How does a small protein grip a site made largely of loops, where exposed aromatic rings lie beside charged side chains and backbone groups in need of hydrogen-bond partners? That is the problem posed by this TlpA family protein disulfide reductase from Myxococcota. All structures here are modelled, and each effect on binding is a computed judgement of the interface rather than a measurement.

Target: MTRRDLLLGLGASALACGPRPRDTQAPAADGTVALRPADAVFEQVIAGRVTVIDFWATWCEPCRESIPKVIALSQAERARGLVVVGVHVGHGFEQALAFASEAGIDYALFADPEFRLSQHYGARNVPTVVVLDRDGRELLRGDEVDDAMRQAIASALV

Starting binder, 78 residues: MRRVKVYVNGQPVDADIDENGRITIHPVPDPEDEEYVRLVVMLPDENGRVNIYPIFVPKEKLKTITVDEVIRMYEEQQ

In silico complex, binder last:
């Protein structure tokens, strides 16, 4: 571990303790950031954490209108341990990355081009927001972040 | 005719819906050695949501499938 790595947060969490800060959209193994199929990495990101999963697509206008609420939720609850992940359904990786940068998405994004994650979690439409407790059990879902969802998350984080 | 988001075995295909609900795929894929394919159709509803219909169909059905058939088959396969 170096002083430069410590200044970038590497020193505090790189070798010893819990998950590295996921709000920096950690890069792939070679330092690049990419949307990924949601297999082992998805499970690692959400393991043991109260989680919000936002199922969306860049071509879906109500999805794009919902995303500022998801960003605000992530920013409001990150320090209390909330994990937020976005799952982009179908094709369109490049457009999803461009939108994410423009919109200020700072949480992990996963690609779901084969609709595996959406089917696994029963996301029958986009937008769909799913809230999981620390054991991976669903607390509730909706088309967007609302007050009931915020209350459920706050309770689960206590 | 309206463009519709359709995927066959995870690959996007060019597709349109006509006024009678017929889905036309341009071109219809013919995967070798498969009798069935996974078809995903995404359809906007009147509330602004986009519904996702993953169904398993005989590949020959790709030539004639309609929106009503997609919805019916989805509900049968749940």
């Amino acid at each position: 571990m170096t002083r430069r790595d410590l200044l970038l947060g590497l020193g505090a969490s790189a070798l010893a303790c819990g998950p590295r800060p996921r709000d920096t959209q950690a890069p792939a193994a070679d330092g690049t950031v990419a949307l990924r199929p949601a297999d082992a990495v998805f499970e690692q990101v959400i393991a043991g954490r109260v989680t919000v999963i936002d199922f969306w697509a860049t071509w879906c206008e109500p999805c794009r209108e919902s995303i500022p609420k998801v960003i605000a939720l992530s920013q409001a609850e990150r320090a209390r341990g909330l994990v937020v992940v976005g799952v982009h359904v179908g094709h369109g990786f490049e457009q999803a990355l461009a939108f994410a940068s423009e919109a200020g998405i700072d949480y992990a994004l996963f690609a779901d081009p084969e609709f595996r994650l959406s089917q696994h979690y029963g996301a029958r439409n986009v937008p769909t927001v799913v809230v999981l407790d620390r054991d991976g059990r669903e607390l509730l879902r909706g088309d967007e972040v609302d007050d009931a969802m915020r209350q459920a998350i706050a309770s689960a984080l206590v | 005719m309206r463009r519709v988001k359709v995927y066959v075995n995870g690959q996007p295909v060019d597709a349109d819906i006509d006024e009678n609900g017929r889905i036309t795929i341009h071109p219809v894929p013919d995967p070798e050695d498969e009798e069935y394919v996974r078809l995903v159709v995404m359809l906007p509803d009147e509330n602004g949501r986009v519904n996702i219909y993953p169904i398993f169909v005989p590949k020959e059905k790709l030539k004639t499938i309609t929106v009503d058939e997609v919805i019916r088959m989805y509900e049968e396969q749940q």

At the outset, binder strand residues V50 and I52 form backbone hydrogen bonds with target V126 and R124. Binder K5, M42 and V50 lie against target W59, while binder Y7, V40, M42 and I52 surround target F115. Substitutions always refer to the binder. Each trial modifies the working design, the best so far, which changes only when a trial improves on it.

What happens with R49->N, I52->E and Y74->K?

Prediction: Binding is greatly reduced, and the model finds no reliable placement. Binder R49 had touched target N125 and D143, I52 had covered F115, and helical Y74 had hydrogen-bonded to R124. A carboxylate beside an aromatic face may be costly, though the three effects cannot be separated.

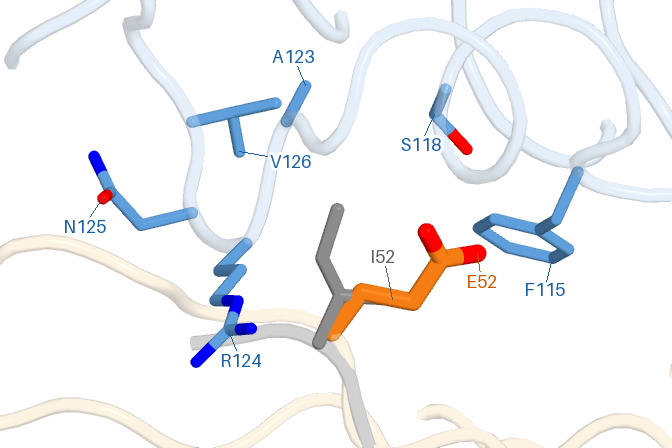
I52->E on the earlier pose near target F115 and R124, with the old side chain gray, the new one orange and target residues blue. In every panel, a dashed line is a polar contact in that particular model; the description keeps to bonds found in a majority of the models.

How do V40->H, G48->V and V50->Y fare?

Prediction: Binding falls sharply, with no dependable pose. The binder's two valines had rested on target F115 and W59, and G48 had grazed P62. All three side chains grow, so crowding is a plausible cause.

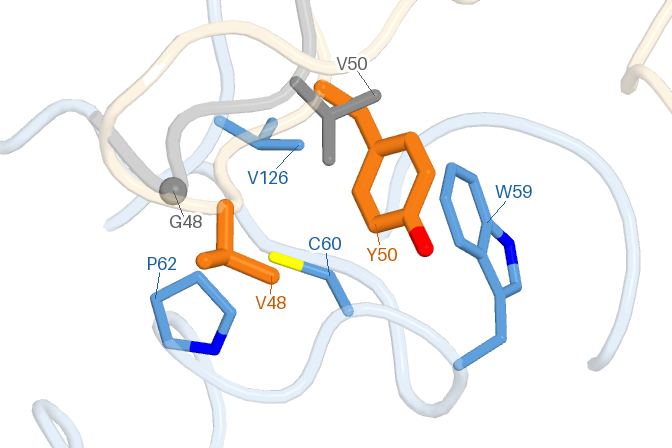
V50->Y and G48->V on the earlier pose, near target W59, C60, P62 and V126.

What about V50->Q alone?

Prediction: Binding is improved, and this becomes the working design. Glutamine trades target W59 for C60 while keeping the backbone bond to V126. The binder shifts, its R49 leaves target N125, and its Y7 gains a hydrogen bond to the H91 backbone, which may explain the benefit.

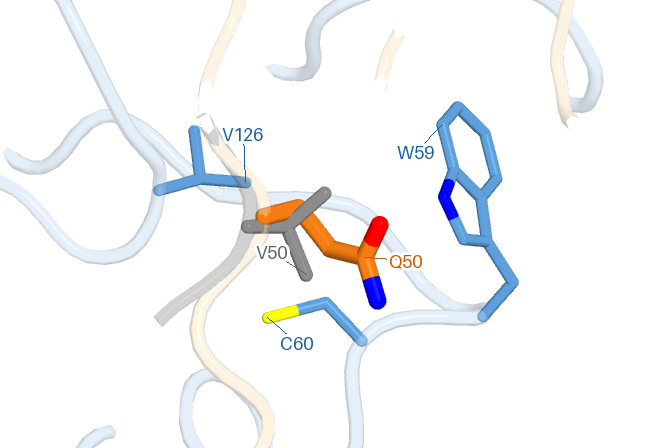
V50->Q near target W59, C60 and V126, with the old binder laid onto the new pose.

What follows from R3->E, N9->Q and Q50->V?

Prediction: A large improvement in binding makes this the working design. In the binder's loops, E3 reaches target W59, where arginine had no steady contact, and Q9 stays clear of the interface. V50 now touches both W59 and C60. Binder P44 also meets W59 and Y74 leans on R124, although R49 loses D143. Since valine merely returns, the advance over the start belongs to E3, Q9 or both.

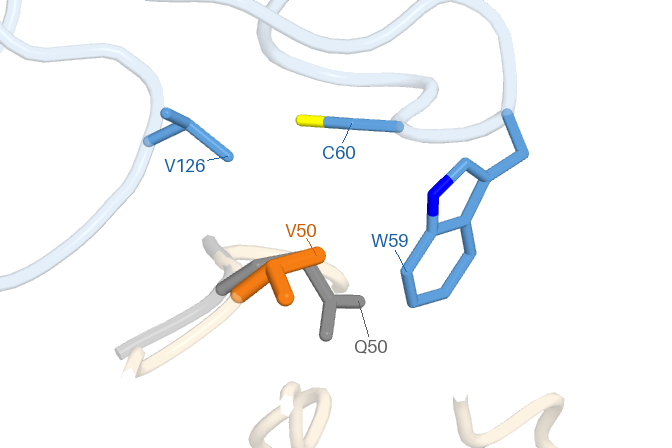
Q50->V beside target W59, C60 and V126.

Where do P12->V, P44->A and I71->V lead?

Prediction: Binding improves, and all three are carried forward. Loop residue V12 keeps proline's contact with target H91, A44 only brushes W59, and helical position 71 remains off the interface. Binder K5 now reaches H91, and Y7 adds a hydrogen bond to it. Replacing the prolines may let the sheet settle around that histidine.

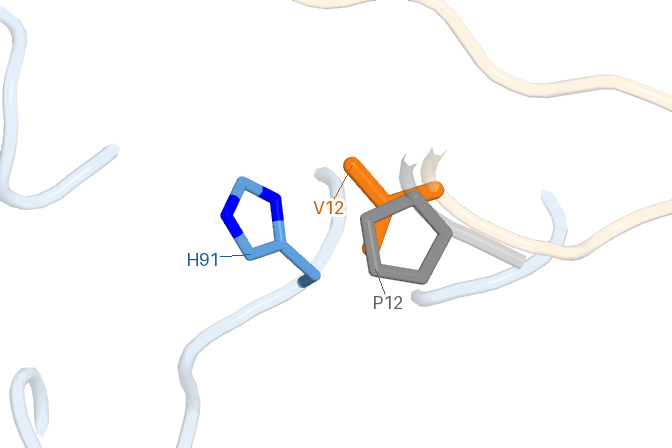
P12->V beside target H91.

What comes of E3->L, K5->E and R38->H?

Prediction: Binding is much reduced and the pose moves. L3 leaves target W59, and E5 only skims W59 and H91. Binder R38 had hydrogen-bonded to target Q119 and the E114 backbone, and histidine is probably too short to do so.

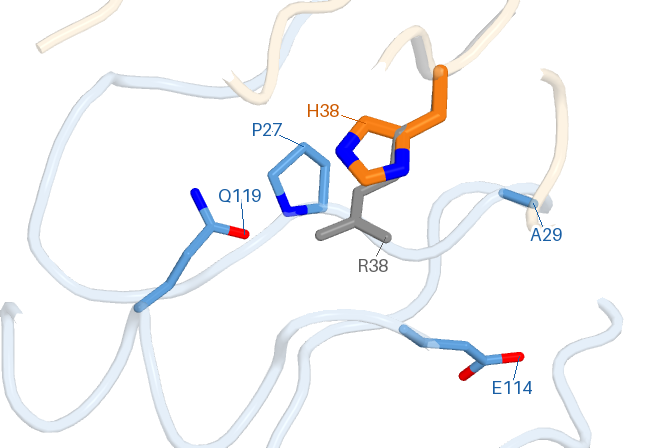
R38->H near target E114 and Q119, with the old binder laid onto the new pose.

How does the interface respond to Y7->K, V12->S and V40->L?

Prediction: Binding drops steeply, and no trustworthy complex emerges. Binder Y7 had lain against target G90, H91 and F115 while hydrogen-bonding to H91, a double role that lysine is unlikely to fill. Serine also offers H91 less nonpolar surface, and leucine may crowd F115.

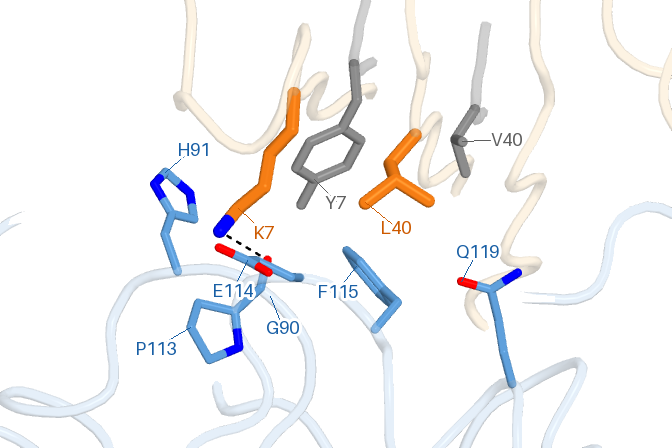
Y7->K and V40->L near target G90, H91 and F115.

What is the effect of E3->A, Y7->R and R49->K?

Prediction: The reduction in binding is large, and the binder shifts. A3 still touches target W59, and K49 preserves a salt bridge that R49 makes with D143 in the working design. R7 keeps F115 but abandons G90 and H91 for the P113 backbone. Binder K5 loses H91 too, pointing to that loop as the likely cost.

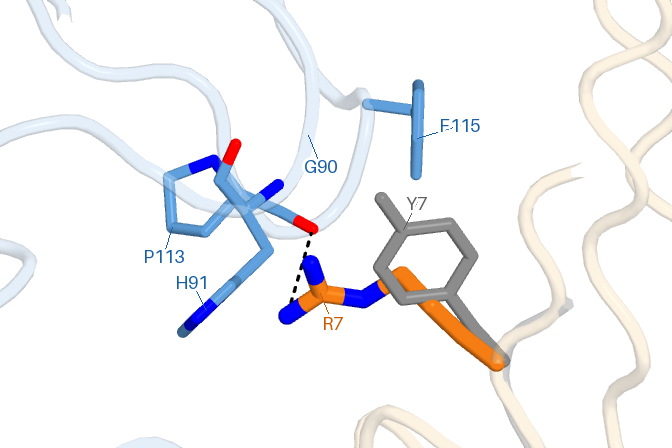
Y7->R near target H91, P113 and F115, with the old binder laid onto the new pose.

What if the substitutions are V12->T, V50->F and I52->L?

Prediction: Binding is strongly reduced. L52 retains isoleucine's contacts, but F50 loses side-chain contact with target C60 and V126, and T12 scarcely reaches H91. The pose shifts, loosening binder E3 from W59 and K5 and Y7 from H91. A new bond from binder G10 to H91 apparently cannot compensate.

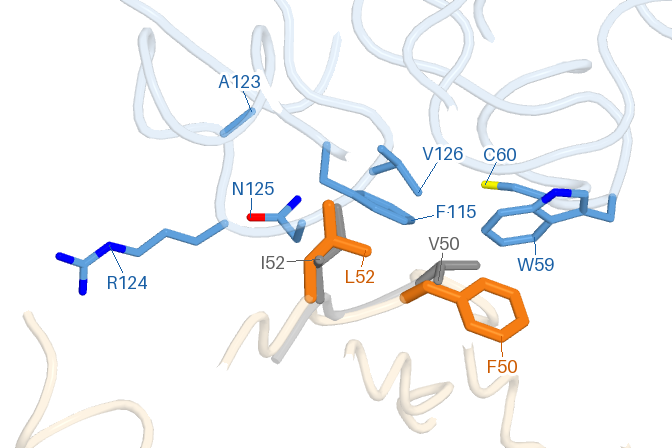
I52->L and V50->F near target W59, C60, F115 and V126.

And V12->A, V50->K and I52->L?

Prediction: Here binding is greatly reduced, leaving the placement uncertain. Lysine brings a charge to where valine met target W59, C60 and V126, and it may be hard to bury. Alanine offers H91 less surface, and leucine changes the branching beside F115.

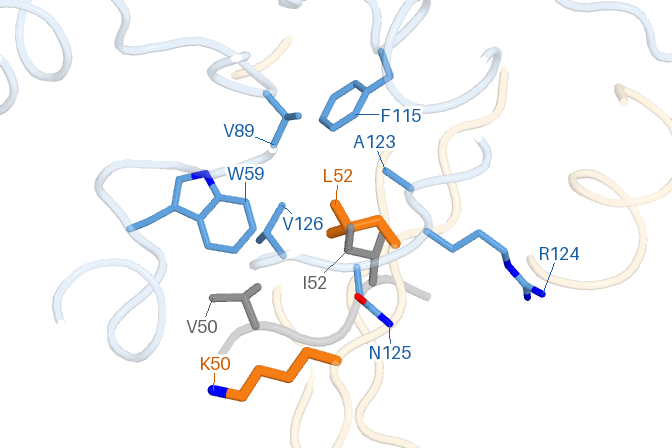
I52->L and V50->K near target W59, F115 and V126.

What do Y7->W, I52->R and Y74->L do?

Prediction: Binding suffers heavily, and the model cannot settle on a pose. Tryptophan lacks the hydroxyl that tyrosine offered target H91, arginine puts charge into the nonpolar contact with F115, and leucine's side chain cannot hydrogen-bond to R124. Any of these could contribute.

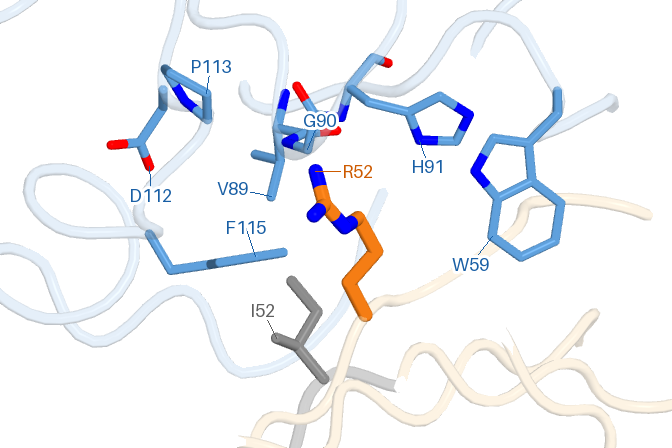
I52->R on the earlier pose, with target W59, H91 and F115.

How does G48->W fare by itself?

Prediction: Binding is reduced. The binder's strand glycine had lightly touched target C60, E61 and P62, whereas tryptophan rests against P62. The contacts do not explain the loss, though glycine may allow a backbone shape that tryptophan resists.

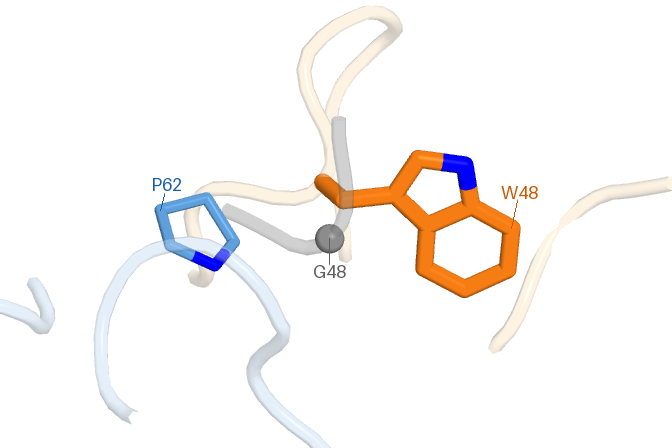
G48->W beside target P62.

What does V50->M bring?

Prediction: It reduces binding. Methionine keeps target W59 and V126 but loses C60, and the pose shifts so that binder E3 leaves W59. Length alone is an unlikely explanation, since glutamine helped earlier. Contact with C60, which glutamine made, may matter more.

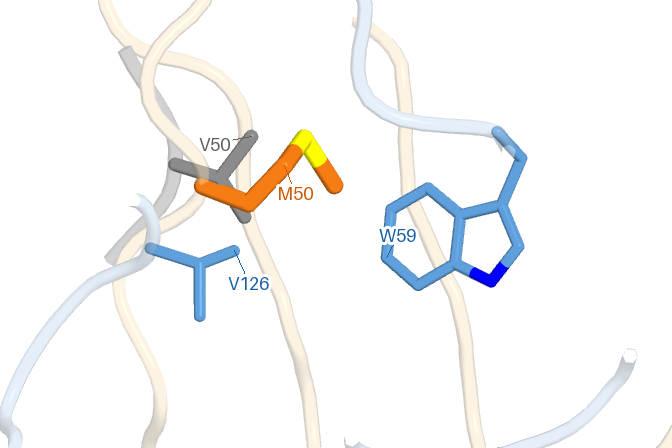
V50->M near target W59 and V126, with the old binder laid onto the new pose.

What happens with K5->W?

Prediction: The result is reduced binding. Lysine on the binder's first strand had spanned target W59 and H91, but tryptophan touches only W59. Binder E3 loses W59 while R49 gains N125. The ring may displace its neighbour, so adding aromatic surface need not help.

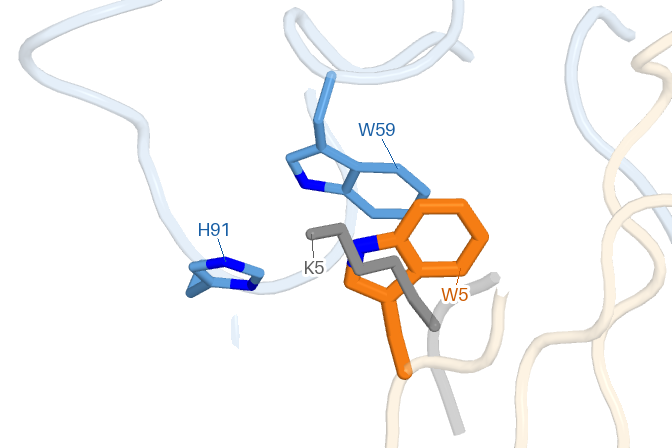
K5->W beside target W59 and H91.

How do E3->Y, K5->L and R49->S turn out?

Prediction: Binding is far lower, in a shifted pose. L5 keeps both target W59 and H91, but Y3 only grazes W59. S49 makes faint contacts around P127 and gives up the D143 salt bridge, a plausible part of the loss.

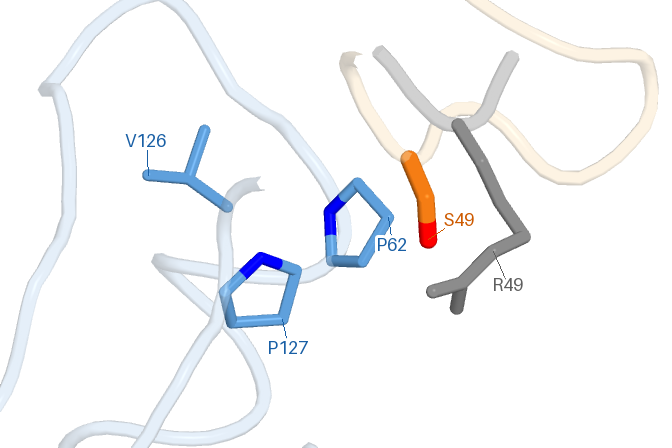
R49->S near target P62, V126 and P127, with the old binder laid onto the new pose.

What about K5->W together with R49->Y and I52->V?

Prediction: Binding is reduced by a wide margin. W5 reaches both target W59 and H91 this time, yet binder E3 again loses W59 as the pose moves. Y49 touches P62, P127 and D143 without a salt bridge, and the smaller V52 loses N125. Added ring contact seems a poor exchange for these.

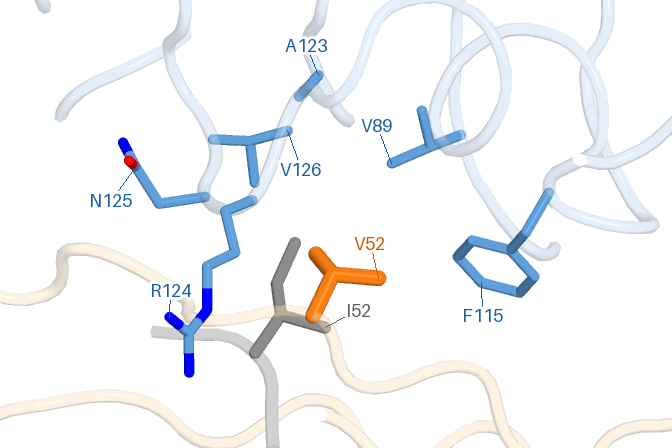
I52->V near target F115, R124 and N125.

What results from E3->R, Y7->K and T64->D?

Prediction: There is a large fall in binding and no credible pose. Binder loop residue T64 had no steady target contact, so suspicion rests on losing E3 at target W59 and Y7 at H91, though an indirect effect remains possible.

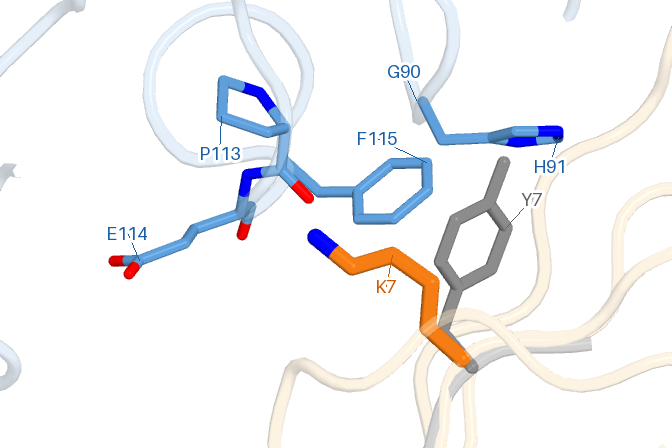
Y7->K on the earlier pose, near target G90, H91 and F115.

Where do Y7->R, V40->L and A44->R leave the design?

Prediction: Binding is severely reduced, with the docking unresolved. The tyrosine that served target H91 is gone, and larger side chains on one binder strand replace those facing F115 and W59. Lost hydrogen bonds and crowding may combine.

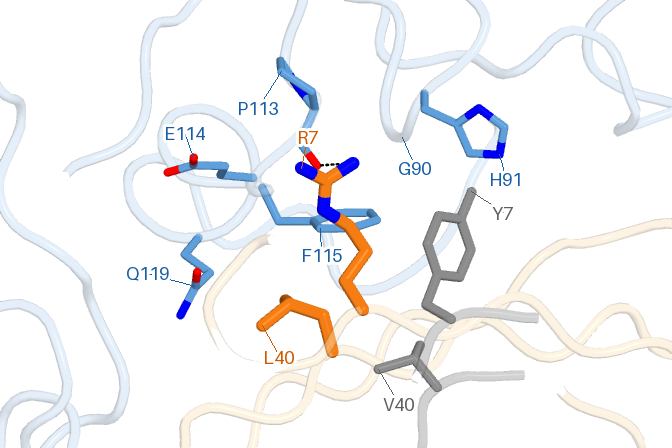
Y7->R and V40->L near target H91, F115 and Q119.

What is the outcome of Y7->E, R49->K and V50->Y?

Prediction: Binding is greatly reduced. K49 keeps the salt bridge to target D143, and Y50 keeps W59, C60 and the backbone bond to V126. However, E7 only skims G90, H91 and F115, while binder E3 loses W59 and K5 loses H91. Binder G10 gains a bond to H91, which seems insufficient.

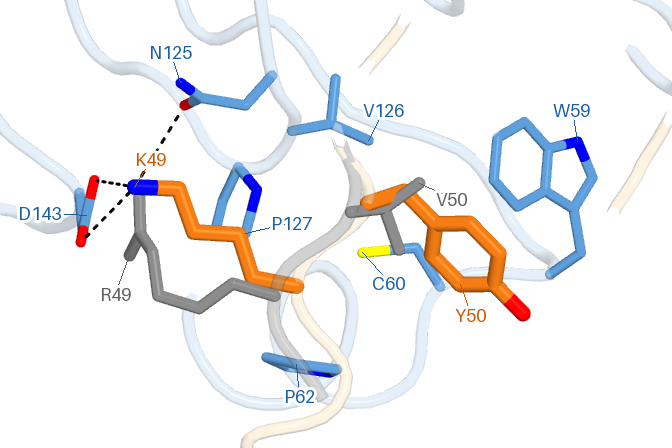
V50->Y and R49->K near target W59, C60 and D143, with the old binder laid onto the new pose.

The best design overall comes from the fifth trial and carries R3->E, N9->Q, P12->V, P44->A and I71->V. Its modelled interface is confident, and its predicted binding is greatly improved over the start.

Final binder: MREVKVYVQGQVVDADIDENGRITIHPVPDPEDEEYVRLVVMLADENGRVNIYPIFVPKEKLKTITVDEVVRMYEEQQ

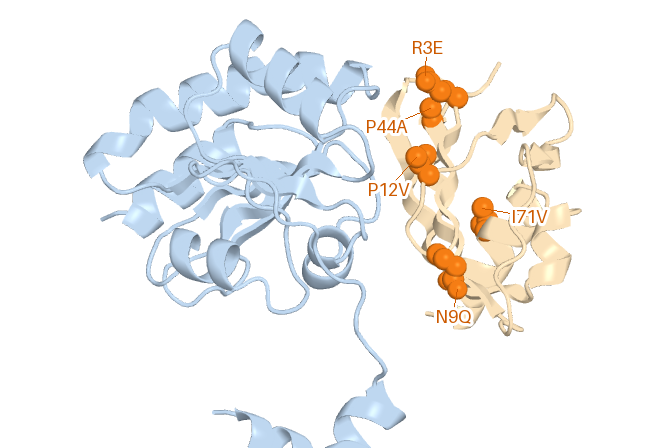
The whole final complex, with the target pale blue, the binder pale orange and side chains that differ from the start as orange spheres.

The predictions favor a binder strand that pairs with the backbone of target R124 and V126, with isoleucine at binder position 52 and a side chain at 50 that reaches C60. Valine serves there in the best design, and glutamine helped in an earlier one. Around target F115 and W59, they favor moderate nonpolar side chains such as binder V40 and M42, with E3 and K5 also meeting W59. Target H91 appears to want binder Y7's ring and hydrogen bonds, flanked by K5 and V12. The polar edge suits arginine at binder 38 for target E114 and Q119, a positive charge at 49 for D143, and tyrosine at 74 for R124.

The predictions argue against tryptophan at binder positions 5 and 48 and methionine at 50, each tested alone. With less certainty, because the substitutions came in groups, they also discourage replacing Y7, enlarging V40, placing a ring at 50 or putting charge at 50 or 52.